How does one binder satisfy a surface that is part greasy, part charged and part loop? This site on a YhbY family RNA-binding protein from Verrucomicrobiae combines small nonpolar side chains on a helix with acidic and basic residues and glycine-containing loops. Covering nonpolar atoms is generally favorable, but each buried charge or backbone group needs a partner to replace the water it loses.

The target sequence: MNGAALGGTELRRLKSLGQHLRPVVFVGKEGLTDAVVATAVQALADHELIKVKLEAWKDRKKELAAQLSERTGSQVVQRVGHVVVLYRGNPDPAKRKLSRTQGGEGRADGAGELSGDRSG

The starting binder, a nanobody: EVQLVESGGGQVETGGSLRLSCQASGSVSRISYMAWFRQRPGKEREFVATIDKYVDYITYGSSVKGRFTISRDNAKSTVYLQMNSLKPEDTAVYYCYAYYSNKESWGQGTQVTVSS

In silico complex, binder last:
Amino acid sequence: MNGAALGGTELRRLKSLGQHLRPVVFVGKEGLTDAVVATAVQALADHELIKVKLEAWKDRKKELAAQLSERTGSQVVQRVGHVVVLYRGNPDPAKRKLSRTQGGEGRADGAGELSGDRSG
Amino acid sequence: EVQLVESGGGQVETGGSLRLSCQASGSVSRISYMAWFRQRPGKEREFVATIDKYVDYITYGSSVKGRFTISRDNAKSTVYLQMNSLKPEDTAVYYCYAYYSNKESWGQGTQVTVSS
Repeated sequence: MNGAALGGTELRRLKSLGQHLRPVVFVGKEGLTDAVVATAVQALADHELIKVKLEAWKDRKKELAAQLSERTGSQVVQRVGHVVVLYRGNPDPAKRKLSRTQGGEGRADGAGELSGDRSG
Repeated sequence: EVQLVESGGGQVETGGSLRLSCQASGSVSRISYMAWFRQRPGKEREFVATIDKYVDYITYGSSVKGRFTISRDNAKSTVYLQMNSLKPEDTAVYYCYAYYSNKESWGQGTQVTVSS
């Protein structure tokens, strides 16, 4: 069963969801350090869909996005400006959130879950 | 491509322990994470544990948390599953899994039988 690749409908859905995300991972002048990659893997585990902001390396965005995808085991959903949206589904299919809706109560962004409070 | 070979399965009594191994070969540098799944008799395949290759990120299925431990040896391209306090309901075929470059590989499986 080849379940890792995203179909066109799934990709469009994820792009739509990604529009509302705030960046939770930031890549600075040091690039994709082990610490940055670990942060991204944790964020993907928590939210499956995350937004990464590239604060440096602007002339190498395509290369950096490819490295992010490889090192985090994720797929690039969208690359716009200095932002890359990544998706990595939970390895446990029963815990995947791919089918969650955009609307509804508590419009929790994929990475907006901070402790204690619903205000973003 | 990535090929996976499991070993270490067998028969053990309730309360016993087994250690499974899964050795990866081929394009192993492209592996992002590896996992174990199992298929119990008459049930669908279910998640057991996962471990990322490059970072310390590990998760377990709720039915095995606290009893099973996944680990890796990147120099040998191998992941292990230490299974302690085994119960009859742990009887299953255990499958190794690897995710790499938007693809999946599965092993052929190794049988674990826990007698009561």

All structures and binding outcomes here are computer predictions, not measurements. Numbering is sequential along each chain rather than by an antibody scheme. Every replacement is in the binder, whose three recognition loops are CDR1, CDR2 and CDR3, and each design is compared with its parent, the best design so far.

## Design 1: positions 33 and 104

What is the binding outcome of Tyr33→Phe/Glu104→Ala?

Prediction: A reduction. The pair removes a hydroxyl from CDR1 and a negative charge from CDR3. Neither parent nor variant can be placed reliably on the target, so contacts cannot explain the loss. The starting sequence remains the parent.

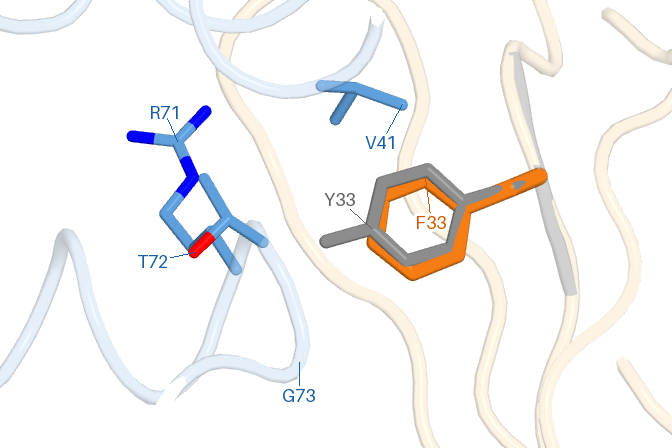
Tyr33→Phe with the parent laid onto the new pose, showing the old side chain in gray, the new one in orange and target Val41, Arg71, Thr72 and Gly73 in blue. Here and below, any dashes link polar atoms that lie close in one sampled model; the text follows the consensus of the predictions, so the two can differ.

## Design 2: position 57

Would Tyr57→Asn leave the nanobody binding any differently from its parent?

Prediction: Yes, more weakly. A small amide offers less nonpolar surface than the CDR2 ring it replaces. That may be the cost, although both structures are too uncertain to tell. Tyr57 stays.

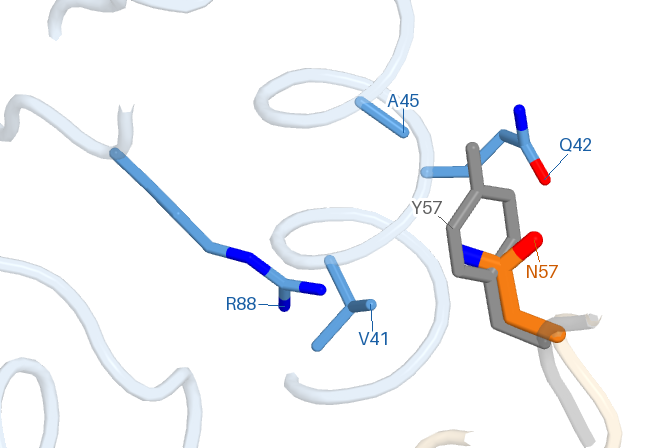
Tyr57→Asn with target Val41, Gln42, Ala45 and Arg88.

## Design 3: position 55

If we swap in Val55→Ile, does the binder hold onto the target any differently?

Prediction: Yes, its hold weakens. Isoleucine keeps valine's branch next to the backbone and adds one carbon to this CDR2 side chain. No dependable contacts show why that matters, and the replacement is dropped.

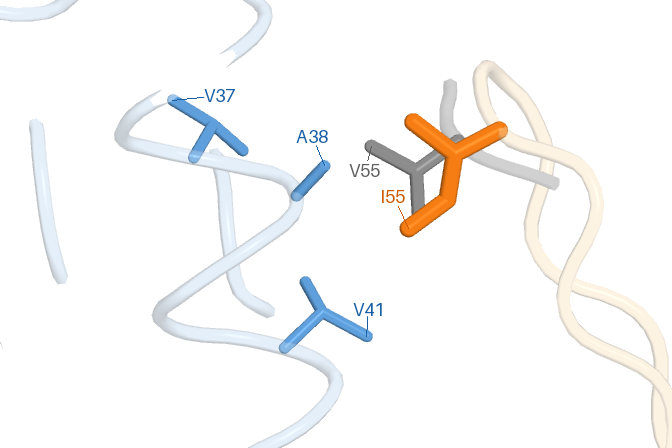
Val55→Ile with target Val37, Ala38 and Val41.

## Design 4: position 55 again

In which direction does Val55→Leu push binding?

Prediction: Downward. Leucine also adds a carbon but branches farther out. Since both larger side chains lose to valine, space may be limited here, a tentative inference while the binder's placement is unsettled. Val55 stays.

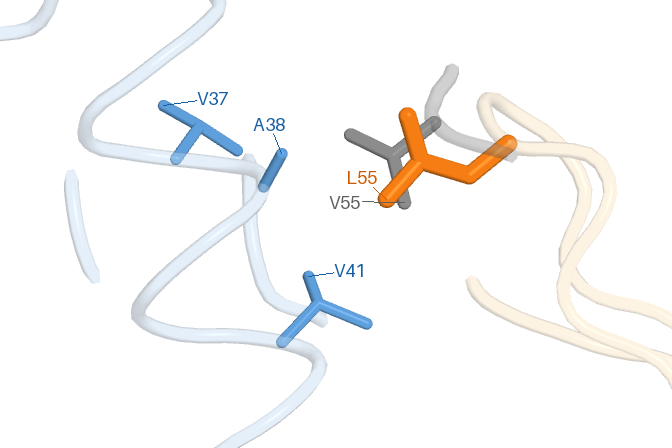
Val55→Leu with target Val37, Ala38 and Val41.

## Design 5: position 101

What does Ser101→Ala do to binding?

Prediction: No meaningful shift. The serine's contacts are uncertain, and the alanine finds no consistent partner on the target. This CDR3 hydroxyl seems dispensable, but removing it gains nothing, so the parent is unchanged.

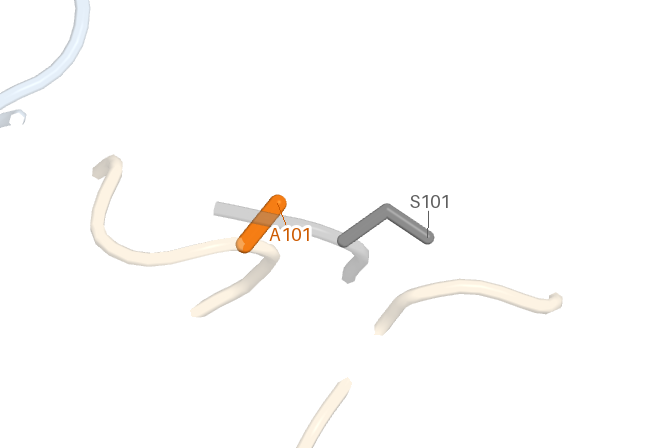
Ser101→Ala, with no target residue close enough to draw.

## Design 6: positions 54 and 57

Would Tyr54→Gly/Tyr57→Lys make the nanobody bind any differently?

Prediction: Yes, more weakly. CDR2 trades two aromatic rings for a flexible glycine and a positive charge. Either could be responsible, and no trustworthy structure points to one. Both are discarded.

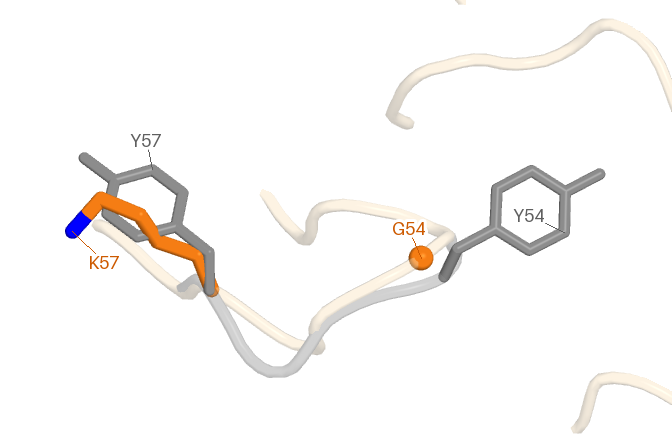
Tyr54→Gly/Tyr57→Lys with the parent laid onto the new pose and no target residue close enough to draw.

## Design 7: positions 33 and 104 again

With Tyr33→Arg/Glu104→Ser swapped in, does the binder's hold change?

Prediction: Yes, it loosens. Both replacements make the binder more positive, and its placement remains unclear. Two different pairs have now lost here, suggesting that at least one original residue is useful. Both originals stay.

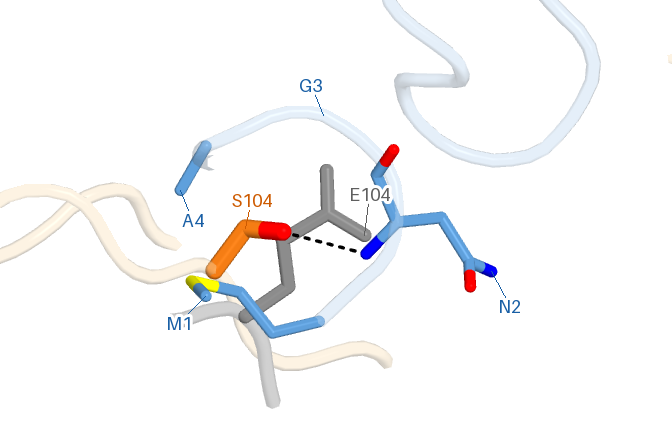
Glu104→Ser with target Met1, Asn2, Gly3 and Ala4.

## Design 8: position 101 again

Which way does Ser101→Pro move binding?

Prediction: Upward. Where the parent has no well-defined placement, this design has one, with Pro101 resting against target Glu70 on a helix. Proline restricts the backbone and offers a compact nonpolar ring. Since alanine makes no difference, the benefit probably comes from that stiffness or packing rather than from losing the hydroxyl. This design becomes the parent.

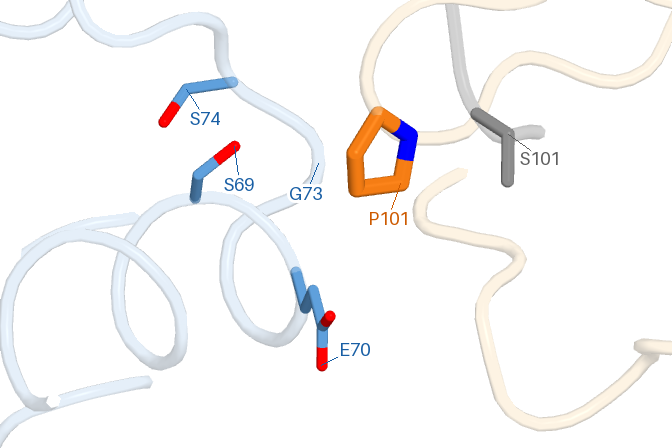
Ser101→Pro with target Ser69, Glu70, Gly73 and Ser74.

## Design 9: position 57 again

What is the binding outcome of Tyr57→Val?

Prediction: A reduction. In the parent, Tyr57 lies against target Ala45, whereas the variant has no reliable placement. Valine is nonpolar but short, and with asparagine also losing earlier, the ring's reach and breadth seem to matter. Tyr57 is retained.

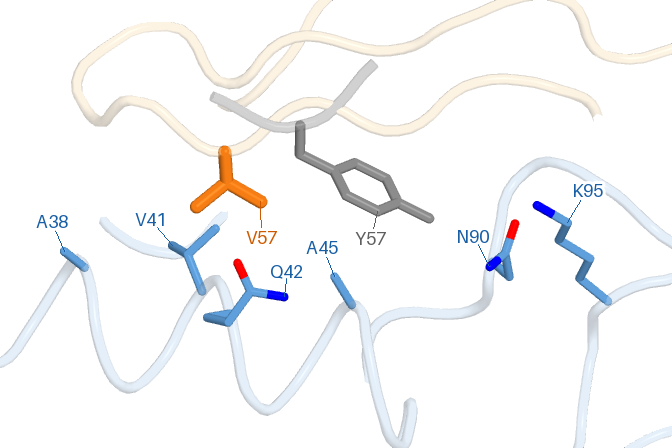
Tyr57→Val with target residues including Ala38, Val41, Gln42 and Ala45.

## Design 10: position 33

Would Tyr33→Ser leave the nanobody binding any differently from its parent?

Prediction: Yes, far more weakly. Tyr33 packs against target Arg88 and Pro91, and with serine the complex becomes uncertain. Aromatic rings suit both arginine's flat end and proline's ring, and serine is probably too small to substitute. The parent stands.

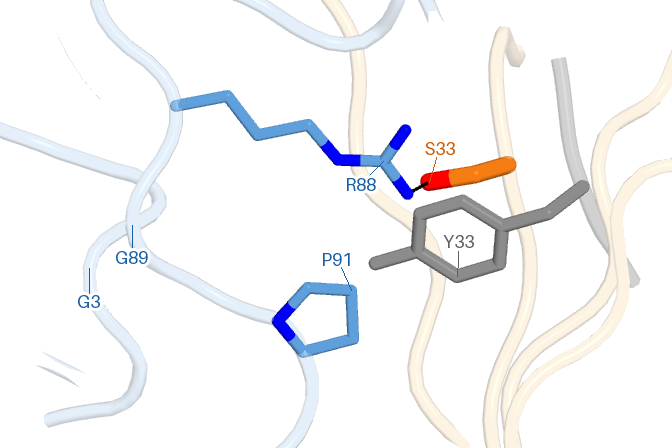
Tyr33→Ser with target Gly3, Arg88, Gly89 and Pro91.

## Design 11: positions 50 and 99

If we swap in Thr50→Pro/Tyr99→Ser, does the binder hold on any differently?

Prediction: Yes, it loses much of its hold. In the parent, CDR2's Thr50 touches target Pro91, while CDR3's Tyr99 lies against target Gly73 and hydrogen-bonds to its backbone. The variant has no dependable placement. Proline may distort the backbone at the base of CDR2, or serine may fall short of the target, but the two effects cannot be separated. Neither is kept.

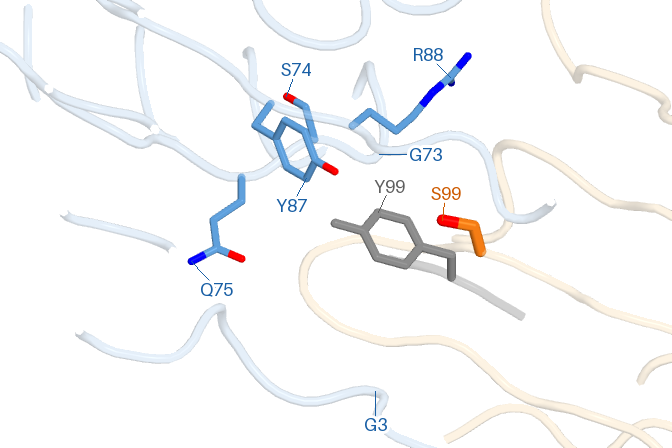
Tyr99→Ser with target Gly3, Gly73, Ser74, Gln75, Tyr87 and Arg88.

## Design 12: positions 55 and 101

In which direction does Val55→Ala/Pro101→Asp push binding?

Prediction: Sharply downward. The parent's Val55 nestles against target Ala38 and Val41, and its Pro101 against target Glu70. The variant's contacts are unresolved. Alanine may underfill the nonpolar patch, while aspartate removes proline's constraint and may repel Glu70. Either or both could explain the drop, and the pair is rejected.

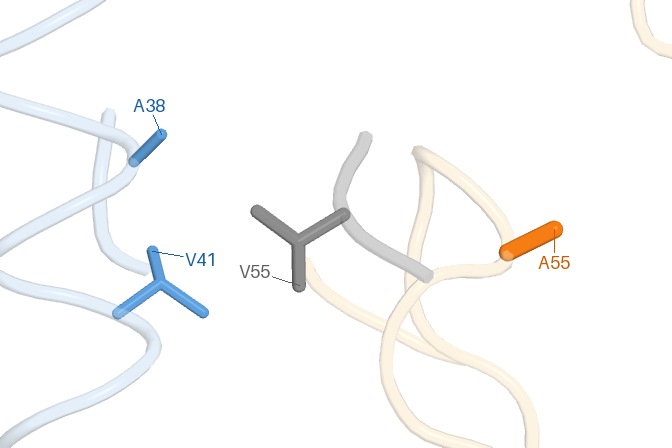
Val55→Ala with the variant laid onto the parent's pose, beside target Ala38 and Val41.

## Design 13: positions 58 and 99

What does Ile58→Thr/Tyr99→Asn do to binding?

Prediction: A large improvement. Position 58 in CDR2 makes no lasting target contact before or after. Asn99 gives up tyrosine's hydrogen bond and packing with target Gly73, and only grazes that residue, Asn2 and Gly3.

The binder also shifts on the target. Its Tyr33 leaves target Pro91, settles against Gly73 and hydrogen-bonds to Asn2, while its Tyr54 gains a hydrogen bond to target Glu70. The gain plausibly comes from this reseating. A smaller residue at 99 might permit it, but the pair containing Ser99 does badly, and neither replacement is tested alone. Both are carried into the new parent.

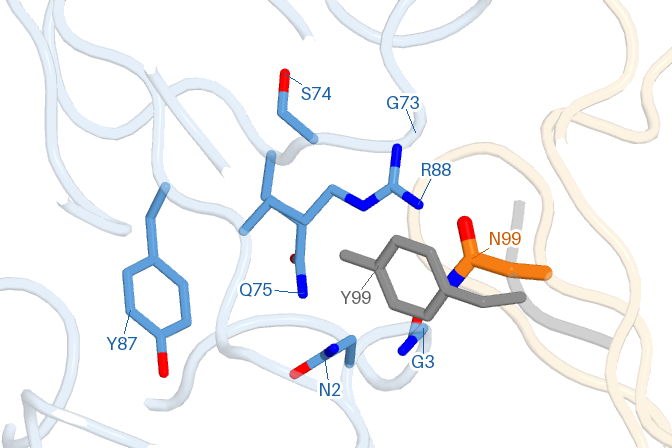
Tyr99→Asn with target residues including Asn2, Gly3, Gly73 and Arg88.

## Design 14: position 52

Would Asp52→Glu make the nanobody bind any differently?

Prediction: Yes, more weakly. Both acids form a salt bridge from CDR2 to target Arg88, and the longer glutamate also reaches target Val41. Binder Tyr33 trades target Gly73 for Pro91, and binder Tyr57 picks up Gln42.

However, target Glu70 loses its hydrogen bonds with binder Ser32 and Tyr54. The added packing apparently fails to repay those losses, so Asp52 stays.

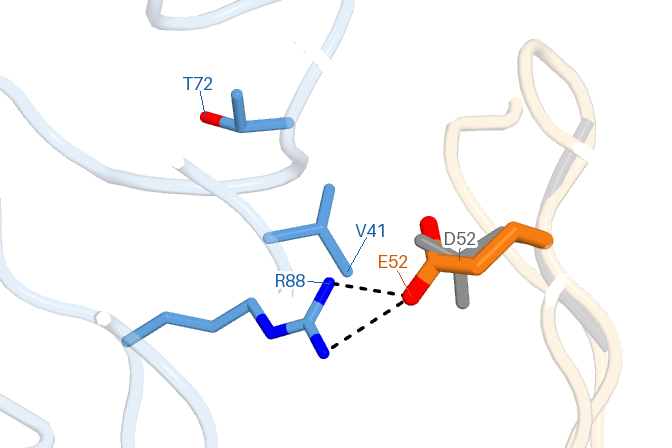
Asp52→Glu with target Val41, Thr72 and Arg88.

## Design 15: position 103

With Lys103→Arg swapped in, does the binder's hold change?

Prediction: Not really; it is much as before. This CDR3 residue hydrogen-bonds to target Gly3 backbone to backbone, which either side chain allows. Neighboring binder Asn102 gains packing and a backbone hydrogen bond with target Ala5, but these bring no clear benefit. The parent keeps Lys103.

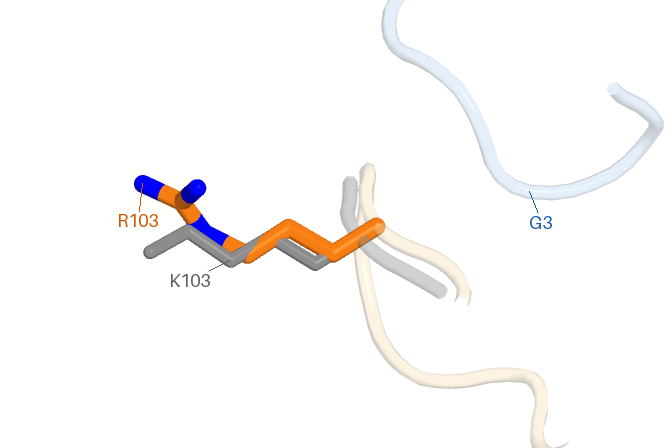
Lys103→Arg with target Gly3.

## Design 16: positions 52 and 103

Which way does Asp52→Phe/Lys103→Gly move binding?

Prediction: Neither way; it stays about level. Phe52 exchanges the salt bridge for packing against target Val41 and Arg88. Gly103 only brushes target Gly3, which loses its hydrogen bonds with binder residues 103 and Tyr97. Elsewhere, binder Tyr33 moves from target Arg88 to Pro91, binder Phe37 meets target Pro93, and binder Tyr54 stops packing against Glu70.

New nonpolar contacts may offset the lost polar ones. Unlike in the Glu52 design, the hydrogen bonds to target Glu70 also survive, which could help explain the different outcomes. The pair is not adopted.

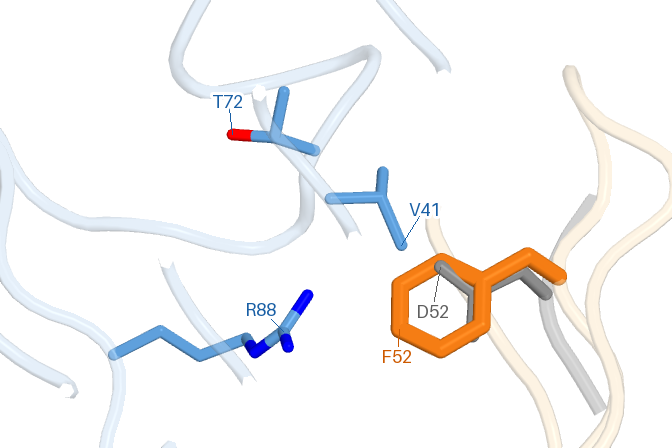
Asp52→Phe with target Val41, Thr72 and Arg88.

## Design 17: position 28

What is the binding outcome of Val28→Gly?

Prediction: An improvement. Neither residue makes a steady contact with the target, so contacts do not explain the gain. Glycine allows backbone angles that valine resists, and may let CDR1 settle more comfortably. The replacement is kept.

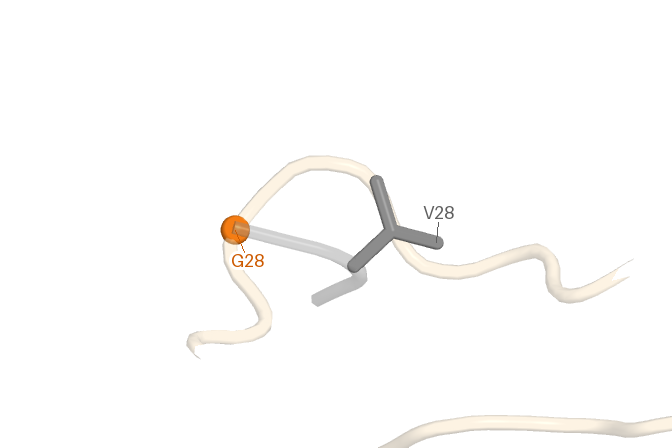
Val28→Gly with the parent laid onto the new pose and no target residue close enough to draw.

## What this target wants

The best design overall is design 17, which carries Val28→Gly/Ile58→Thr/Tyr99→Asn/Ser101→Pro. It is predicted to bind far better than the starting nanobody, with a confidently modelled interface.

Its sequence: EVQLVESGGGQVETGGSLRLSCQASGSGSRISYMAWFRQRPGKEREFVATIDKYVDYTTYGSSVKGRFTISRDNAKSTVYLQMNSLKPEDTAVYYCYANYPNKESWGQGTQVTVSS

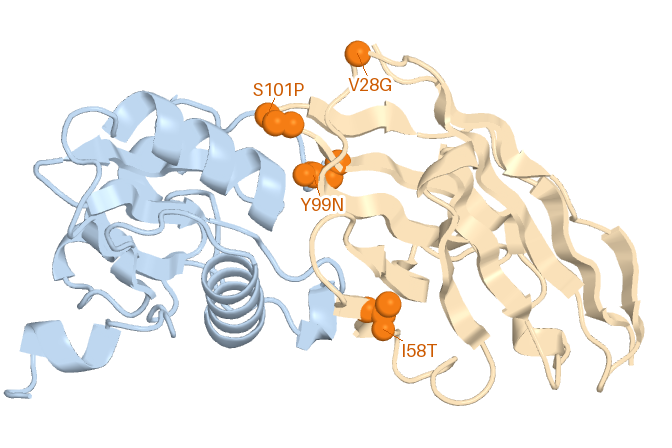
The whole final complex, with the target in pale blue, the binder in pale orange and the side chains that differ from the start as orange spheres.

Along the target helix bearing Val37, Ala38, Val41 and Ala45, the predictions favor closely fitted packing: valine at binder position 55 and a broad tyrosine at 57. Around target Glu70, they favor proline at 101, accompanied by a salt bridge from binder Arg30 and hydrogen bonds from binder Ser32 and Tyr54.

At the target's loops, the favored arrangement has binder Tyr33 spanning Asn2, Gly73 and Arg88, with binder Phe47 and Thr50 against Pro91. Binder Asp52 pairs with target Arg88, although phenylalanine is tolerated there alongside Gly103. The target's N-terminus is held largely through its backbone, by hydrogen bonds with binder Tyr97, Asn102, Lys103 and Glu104, while binder Trp106 covers Met1. Positions with little direct contact count too, as the predictions prefer glycine at 28 and the Thr58/Asn99 pair.

The predictions argue against enlarging Val55 to isoleucine or leucine, putting small side chains in place of Tyr33 or Tyr57, and lengthening Asp52 to glutamate. They favor keeping the hydrogen bonds around target Glu70 over adding packing at their expense.